# Designing a minibinder against a YtkA-like domain

How do you bind a surface where arginines sit among prolines and leucines? Arginine carries a positive charge at the end of a long, flexible side chain, while its nonpolar neighbours offer little to hydrogen-bond with except backbone. That was the problem posed by this site on a YtkA-like domain-containing protein.

Target sequence: MKLKFALLALALLLPSAAAHDTVNAGNAALEWHTDTNEKLQVDADTTLTLTLRVGERVLKAAECRCTLLLYPGAVSPRVRPSVLKTDTDADGNLTAVITVDKPGPYALVVDGRPLKLTDFAPFRATLNLTAAEDVYNN

Starting minibinder: DEEERRYLALVERDAPALVREALAEVAKEMGGKPVLTEVVERIVKAIAKRFLKEKGLGDEYVNDLSYKLFEAVAAELQ

Co-folded model of the target and the binder:
């Protein structure tokens, strides 16, 4: 029996460790992850984790005057977004807890600013998030 | 929404002039010192509020216009 080949094929089918999404905005790159399958769980807390890079440098959350703005649907100049409370995890990544009560699309704007404009270029990235009642069902 | 389309059209038309005004005010206030983000933020917000009032638009656009002006001014100062 070809058990060794089946184990190798199964291992190749499980590369889910690279399931984080990455968004680029100018010189900034944001890797993001949720604890609910990269979606927002309706009527429950979802923890979002962000890893921030500008150029070659990894920014710690403390180096960023980051503002997280959550829009239902799309970004609109007339819509007032929810301003999310942020925190820092043990690795220095930026975190936020998100709770929404409706399924569907959301836009999360990450607005990053330095104290002095010379520290890094300010950036604004938009994450397109989906909220679902069952985050493991497509 | 017809008002939002009008807002966006006015900003597209007039943003270059507003950015030039903001750059002049930043240069005047900083006098060659390293530019503080908070100074740029304050100046662009003041310009955005004045512009919206002059165009008969409400305060709901202040944050959006302030951001757009900040982004453009910061890009020029990098």
């Amino acid at each position: 029996m070809k058990l060794k080949f089946a184990l190798l094929a199964l291992a190749l089918l499980l590369p889910s460790a690279a399931a984080h999404d990455t968004v680029n905005a100018g010189n900034a790159a944001l890797e993001w992850h949720t604890d609910t399958n990269e979606k927002l769980q309706v009527d429950a807390d979802t923890t979002l984790t962000l890893t921030l890079r500008v150029g070659e440098r990894v920014l710690k959350a403390a180096e960023c005057r980051c503002t997280l703005l959550l829009y239902p649907g799309a970004v609109s100049p007339r819509v007032r977004p929810s301003v999310l409370k942020t925190d820092t995890d043990a690795d220095g990544n930026l975190t936020a807890v998100i709770t929404v009560d409706k399924p569907g699309p959301y836009a999360l704007v990450v607005d990053g600013r330095p104290l002095k404009l010379t520290d890094f270029a300010p950036f604004r990235a938009t994450l397109n998030l989906t909220a679902a009642e069952d985050v493991y069902n497509n | 929404d017809e008002e939002e389309r009008r807002y966006l059209a006015l900003v597209e038309r007039d943003a270059p002039a507003l950015v030039r005004e903001a750059l002049a005010e930043v240069a005047k206030e900083m006098g060659g010192k390293p530019v503080l983000t908070e100074v740029v933020e304050r100046i662009v917000k003041a310009i955005a509020k004045r512009f919206l009032k002059e165009k008969g638009l409400g305060d709901e656009y202040v944050n959006d216009l302030s951001y757009k002006l900040f982004e453009a001014v910061a890009a020029e100062l990098q």

Binding was never measured: every structure and outcome here is a computational prediction.

The site combined target strand residues R65, D111, R113, F123 and R124 with loops carrying P77, R78, P114 to L117, A121 and P122. The binder's first helix lay by target P77 and R78, the start of its second met R65, R113 and the loop that follows R113, and its third ran from P77 across to L117. Each mutant was made from the best design so far and compared with it.

## The charged contacts at target R65, R113 and R78

The first mutant, E to R at position 41, ranked far worse. Binder E41, in helix 2, had formed salt bridges with target R65 and R113 and packed against R113. With arginine there, no reliable complex was predicted, probably because a positive charge now faced two others.

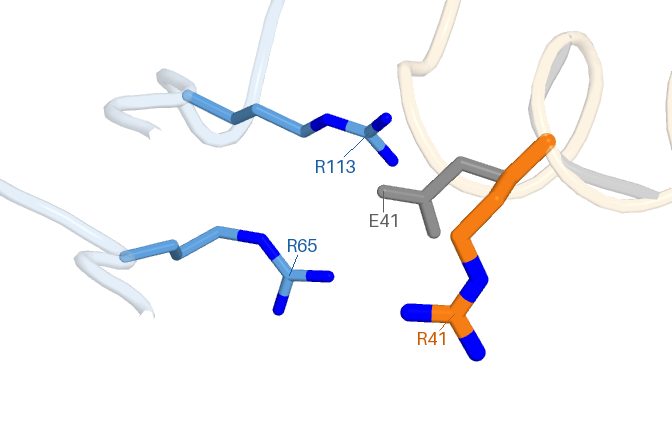
E to R at position 41, overlaid on the earlier pose near target R65 and R113, with the old side chain gray, the new one orange and target residues blue. Only one of the repeated predictions is pictured each time, with dashes for its possible hydrogen bonds; only those that persist from model to model count as bonds in the text.

Combining E to Q at position 41 with F to E at position 70 was predicted to be severely damaging. Glutamine removed the charge that had paired with the arginines, and glutamate replaced a helix 3 ring that had rested on target R113 and P122. The binder could not be placed with confidence, and this pair alone could not show which substitution was responsible.

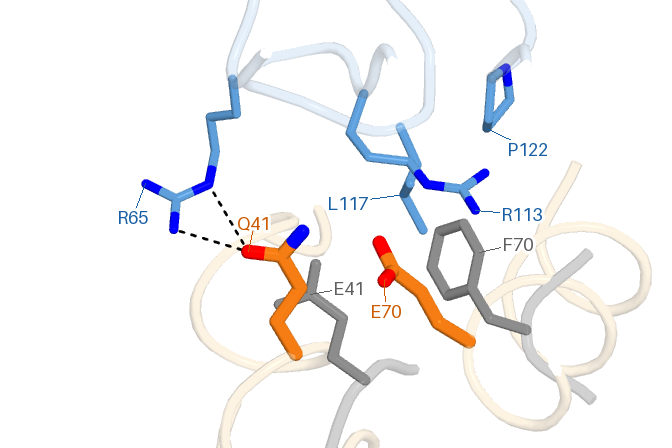
E to Q at position 41 and F to E at position 70, with target R65, R113, L117 and P122.

D to R at position 1 was predicted to be tolerated, ranking about level. The binder's N-terminal aspartate had formed a salt bridge with target R78, which the arginine only grazed. Binder E60 also lost its bridge to R78, and Y7 and A74 lost their packing on target P77 and P122, respectively. These contacts were apparently dispensable, and the starting design stayed in place.

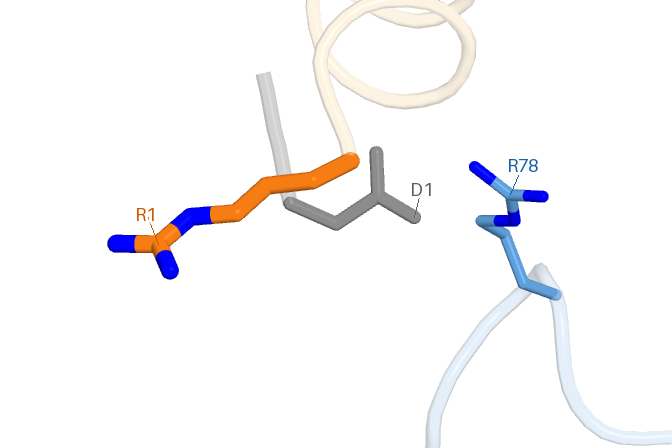
D to R at position 1, beside target R78.

## Helix 3 against the target's strands

Y to E at position 67 outperformed the starting design in silico. The tyrosine had packed on target R124, whereas the glutamate formed a salt bridge with R113. That pairing seemed to outweigh both the nearby negative charge of target D111 and losses elsewhere: binder D1 and E3 no longer bridged to R78, and E4 loosened from P77. This became the best design so far.

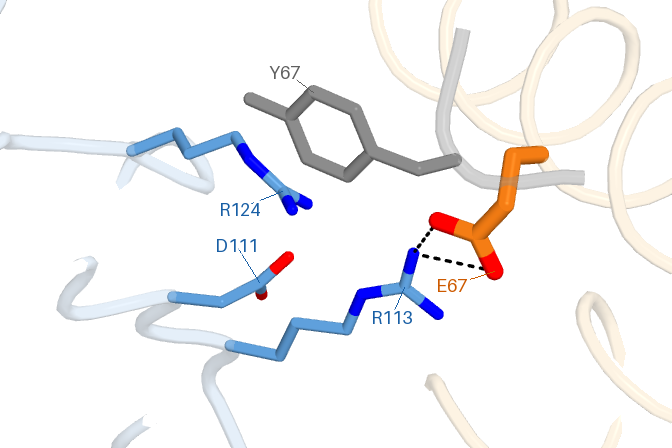
Y to E at position 67, among target D111, R113 and R124.

The predicted effect of F to W at position 70 was strongly negative. Phenylalanine had fitted against target R113 and P122, but tryptophan gave no dependable binding pose. The larger ring may have been too bulky for that space.

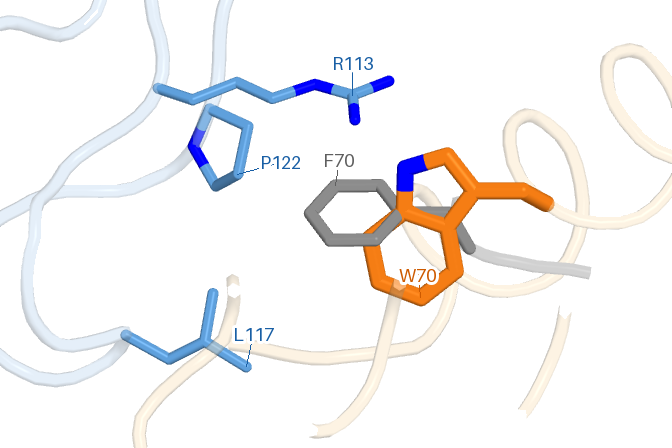
F to W at position 70, overlaid on the earlier pose with target R113, L117 and P122.

## The binder's loop and helix 2

V to I at position 35 made no appreciable difference to the ranking and was not kept. Both side chains packed on target L117, and this binder loop retained its backbone-to-backbone hydrogen bond with that residue. A slightly larger branched hydrophobe evidently did the same job.

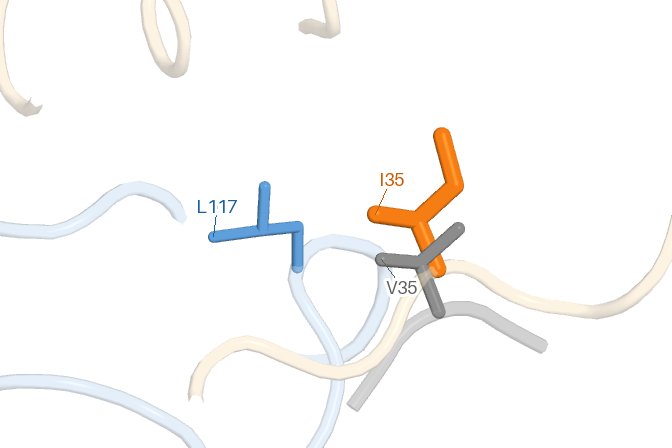
V to I at position 35, next to target L117.

E to D at position 41 underperformed by a wide margin in silico. Like glutamate, aspartate formed salt bridges with target R65 and R113, so the contacts did not explain the drop. Its shorter reach or lower helix propensity might have mattered, but charge alone was evidently not enough.

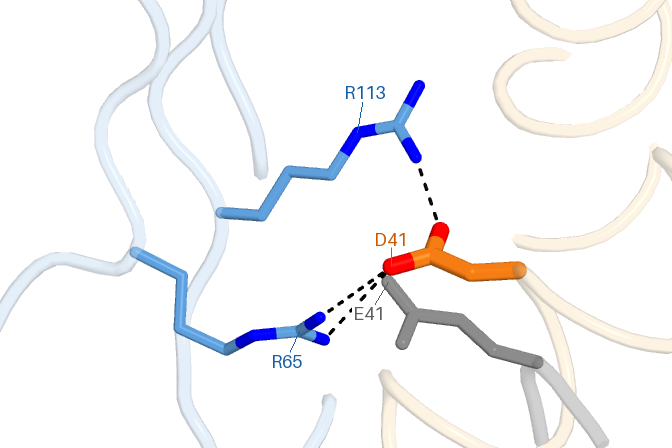
E to D at position 41, facing target R65 and R113.

A mutant with E to P at both positions 41 and 67 ranked far worse. The glutamates had both paired with target R113, and E41 also with R65; without them, no trustworthy pose emerged. Proline is uncharged and lacks the backbone NH used in helical hydrogen bonding, so either substitution could have harmed the fold as well as the interface.

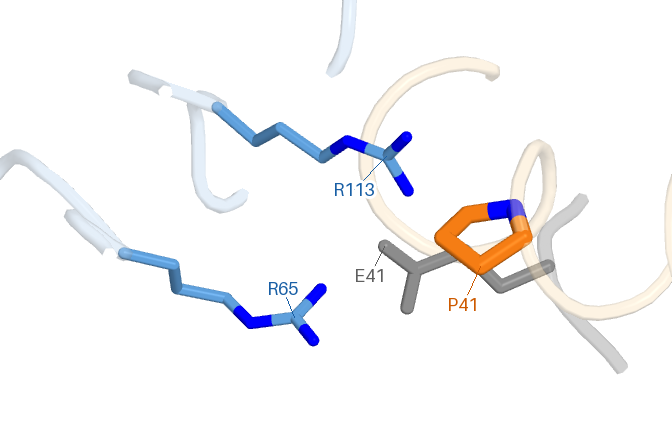
E to P at position 41, overlaid on the earlier pose with target R65 and R113.

## The surfaces around target P122 and P77

E to G at position 60 together with E to F at position 71 was predicted to be advantageous. Neither helix 3 glutamate had been in consistent contact with the target in the best design so far, and G60 was not either. The new F71, however, packed on target P122 and F123. Covering that nonpolar patch was the likelier source of the gain, although the substitutions were not tested separately. Both were carried forward.

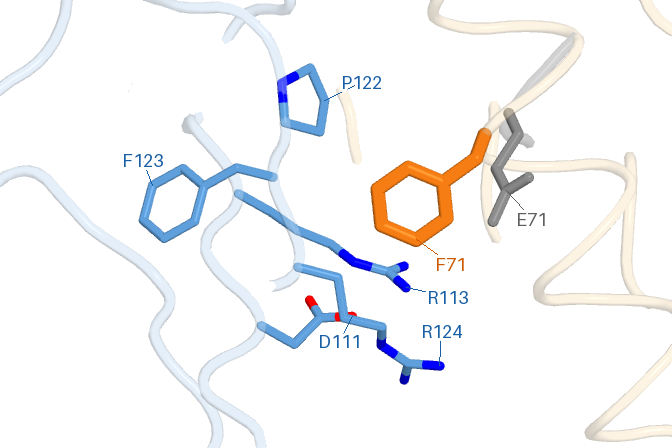
E to F at position 71, with target D111, R113, P122, F123 and R124.

L to K at position 8, paired with F to I at position 71, ranked worse. Position 8, in helix 1, had no lasting target contact with either side chain. Isoleucine at 71 lost the ring's packing on target P122 and F123, and a salt bridge that binder E67 had by then formed with target R124 also disappeared. Isoleucine may have been too short to reach the patch, though an effect of K8 on the binder's fold could not be excluded.

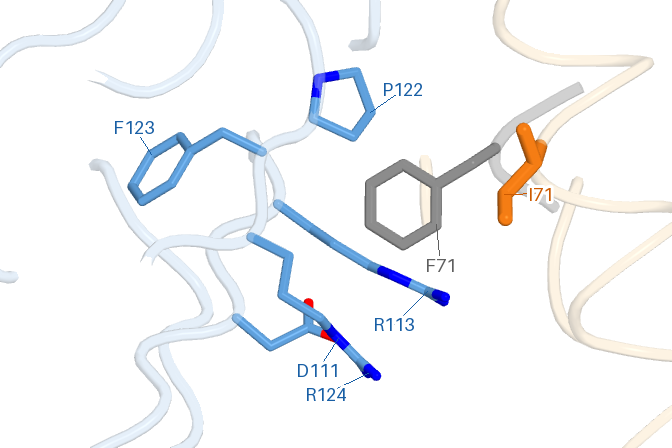
F to I at position 71, with target D111, R113, P122, F123 and R124.

For E to F at position 4 combined with E to D at position 67, the predicted effect was positive. In helix 1, E4 had only brushed target P77, while F4 packed on both P77 and R78. D67 kept the salt bridges to target R113 and R124, still lay near D111, and added packing on R124. Binder D64 also gained packing on target P77, and F71 on D111. A closer fit in both regions plausibly helped, but neither substitution could be credited alone. This mutant became the best design so far.

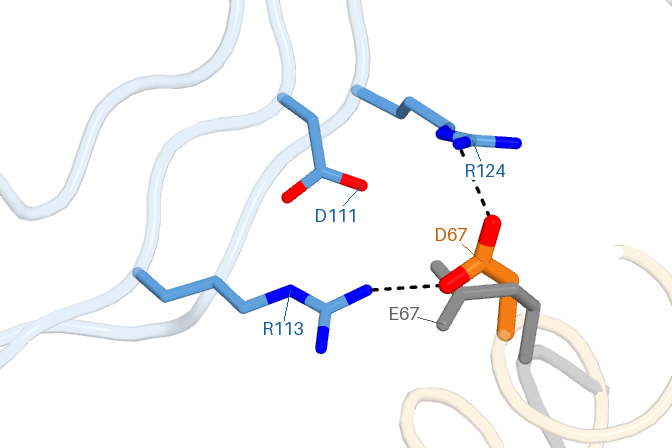
E to D at position 67, among target D111, R113 and R124.

## Around the target loop from P114 to P122

T to D at position 37 with D to Q at position 67 was predicted to be highly damaging. Binder T37, in helix 2, had packed on target R113 and hydrogen-bonded to the backbone of P114 and L115, including a backbone-to-backbone bond with L115. Aspartate cannot donate a hydrogen bond as threonine's hydroxyl does, and glutamine cannot replace the salt bridges of D67. Either loss could explain why no convincing complex was found.

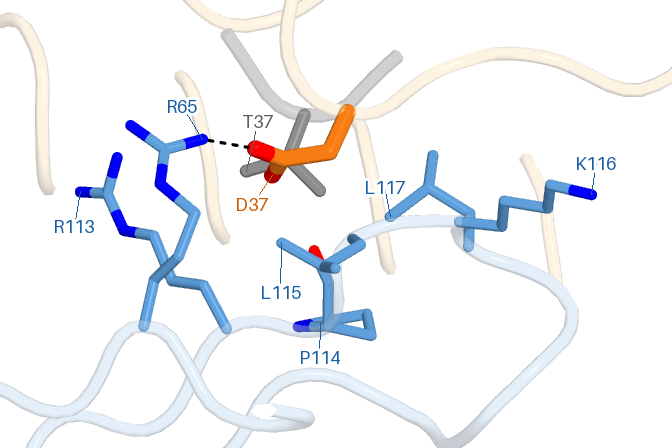
T to D at position 37, with target R65, R113 and P114 to L117.

V to D at position 35 ranked far worse. Both the packing and the backbone hydrogen bond with target L117 vanished, leaving the aspartate in only marginal contact with R65 and L115. Binder L36 and A74 also came away from target K116 and L117, respectively. Given that isoleucine had been tolerated, the backbone pairing probably depended on a nonpolar side chain beside the leucine.

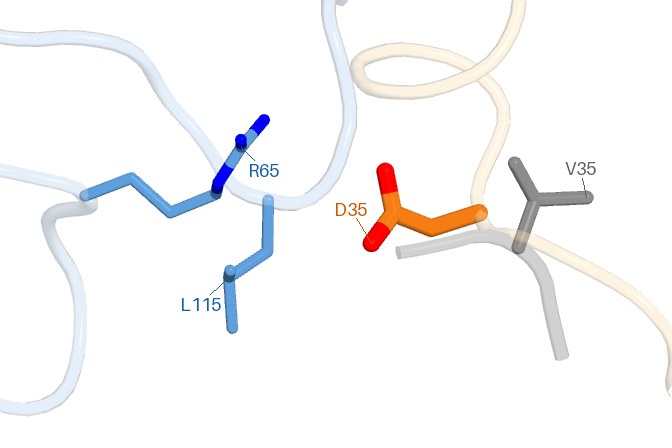
V to D at position 35, with the old binder overlaid on the new pose near target R65 and L115.

A to G at position 74 underperformed in silico. The alanine's methyl group had nestled against target L117 and P122, whereas glycine scarcely reached L117. Lost packing and a more flexible helix 3 could both have contributed.

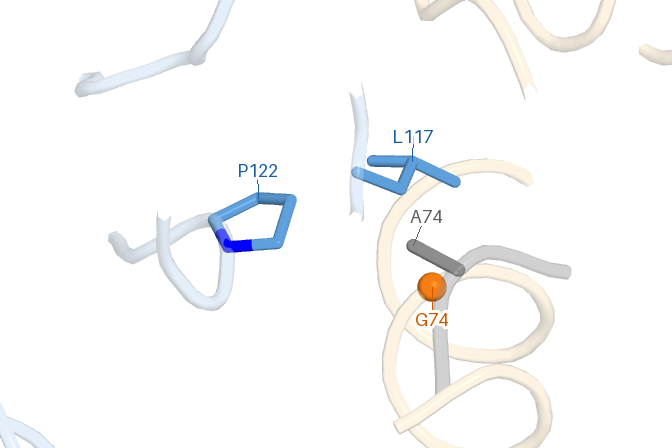
A to G at position 74, near target L117 and P122.

The predicted effect of F to M at position 70 was negative. Methionine made only glancing contact with target R113, L117 and P122, where the ring had packed on R113 and P122. Together with the tryptophan result, this suggested that shape mattered as well as hydrophobicity.

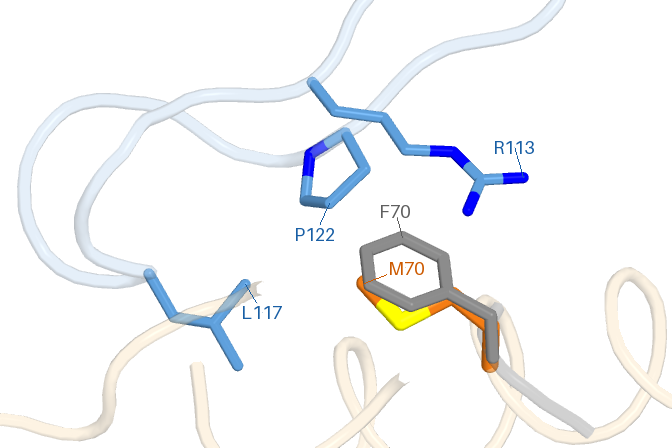
F to M at position 70, with target R113, L117 and P122.

On its own, F to E at position 70 ranked far worse. With the ring's packing on target R113 and P122 removed, no pose was predicted with confidence. A nearby arginine apparently could not compensate for putting a charge in this largely nonpolar spot. This substitution might therefore have sufficed to sink the earlier double mutant, leaving the effect of Q41 unresolved.

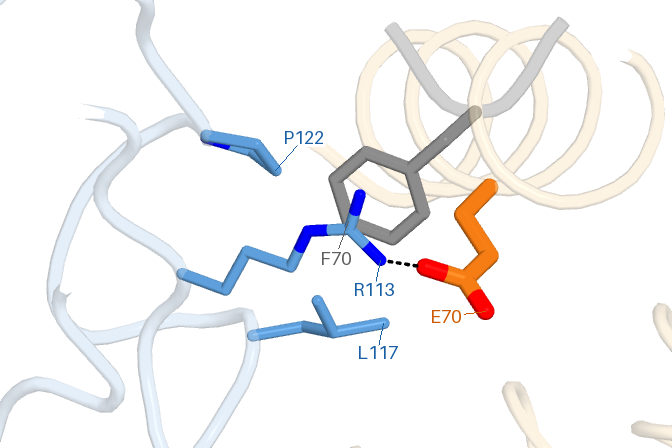
F to E at position 70, with target R113, L117 and P122.

## What the target wants from a binder

The best design overall carried E to F at position 4, E to G at position 60, Y to D at position 67 (by way of E) and E to F at position 71. It ranked far better than the start, with a confidently predicted interface.

Final sequence: DEEFRRYLALVERDAPALVREALAEVAKEMGGKPVLTEVVERIVKAIAKRFLKEKGLGDGYVNDLSDKLFFAVAAELQ

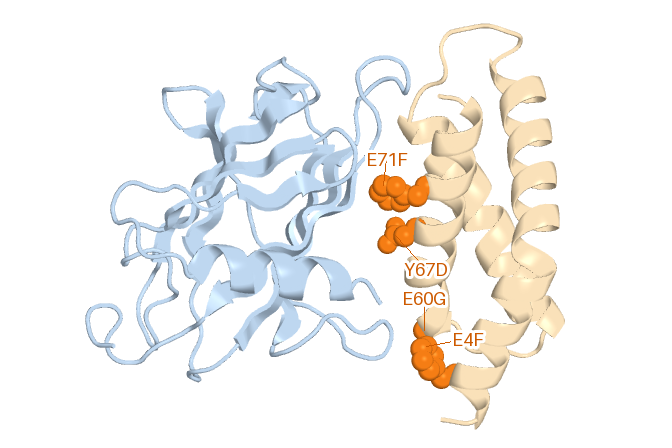
The final complex, with the target pale blue, the binder pale orange and side chains that differ from the start as orange spheres.

The predictions favored acids facing the target's strand arginines: specifically glutamate at binder position 41 for R65 and R113, and aspartate or glutamate at 67 for R113 and R124. For packing, they favored phenylalanine at 70 against target R113 and P122, alanine at 74, and valine or isoleucine at 35 to support backbone pairing with target L117. Phenylalanines at 71 and 4 and threonine at 37 also looked useful, though they were only changed alongside other positions. The salt bridges to target R78 appeared optional.

The substitutions to avoid, by the same predictions, were arginine or aspartate at 41, aspartate at 35, glycine at 74, the prolines at 41 and 67, and tryptophan, methionine or glutamate at 70.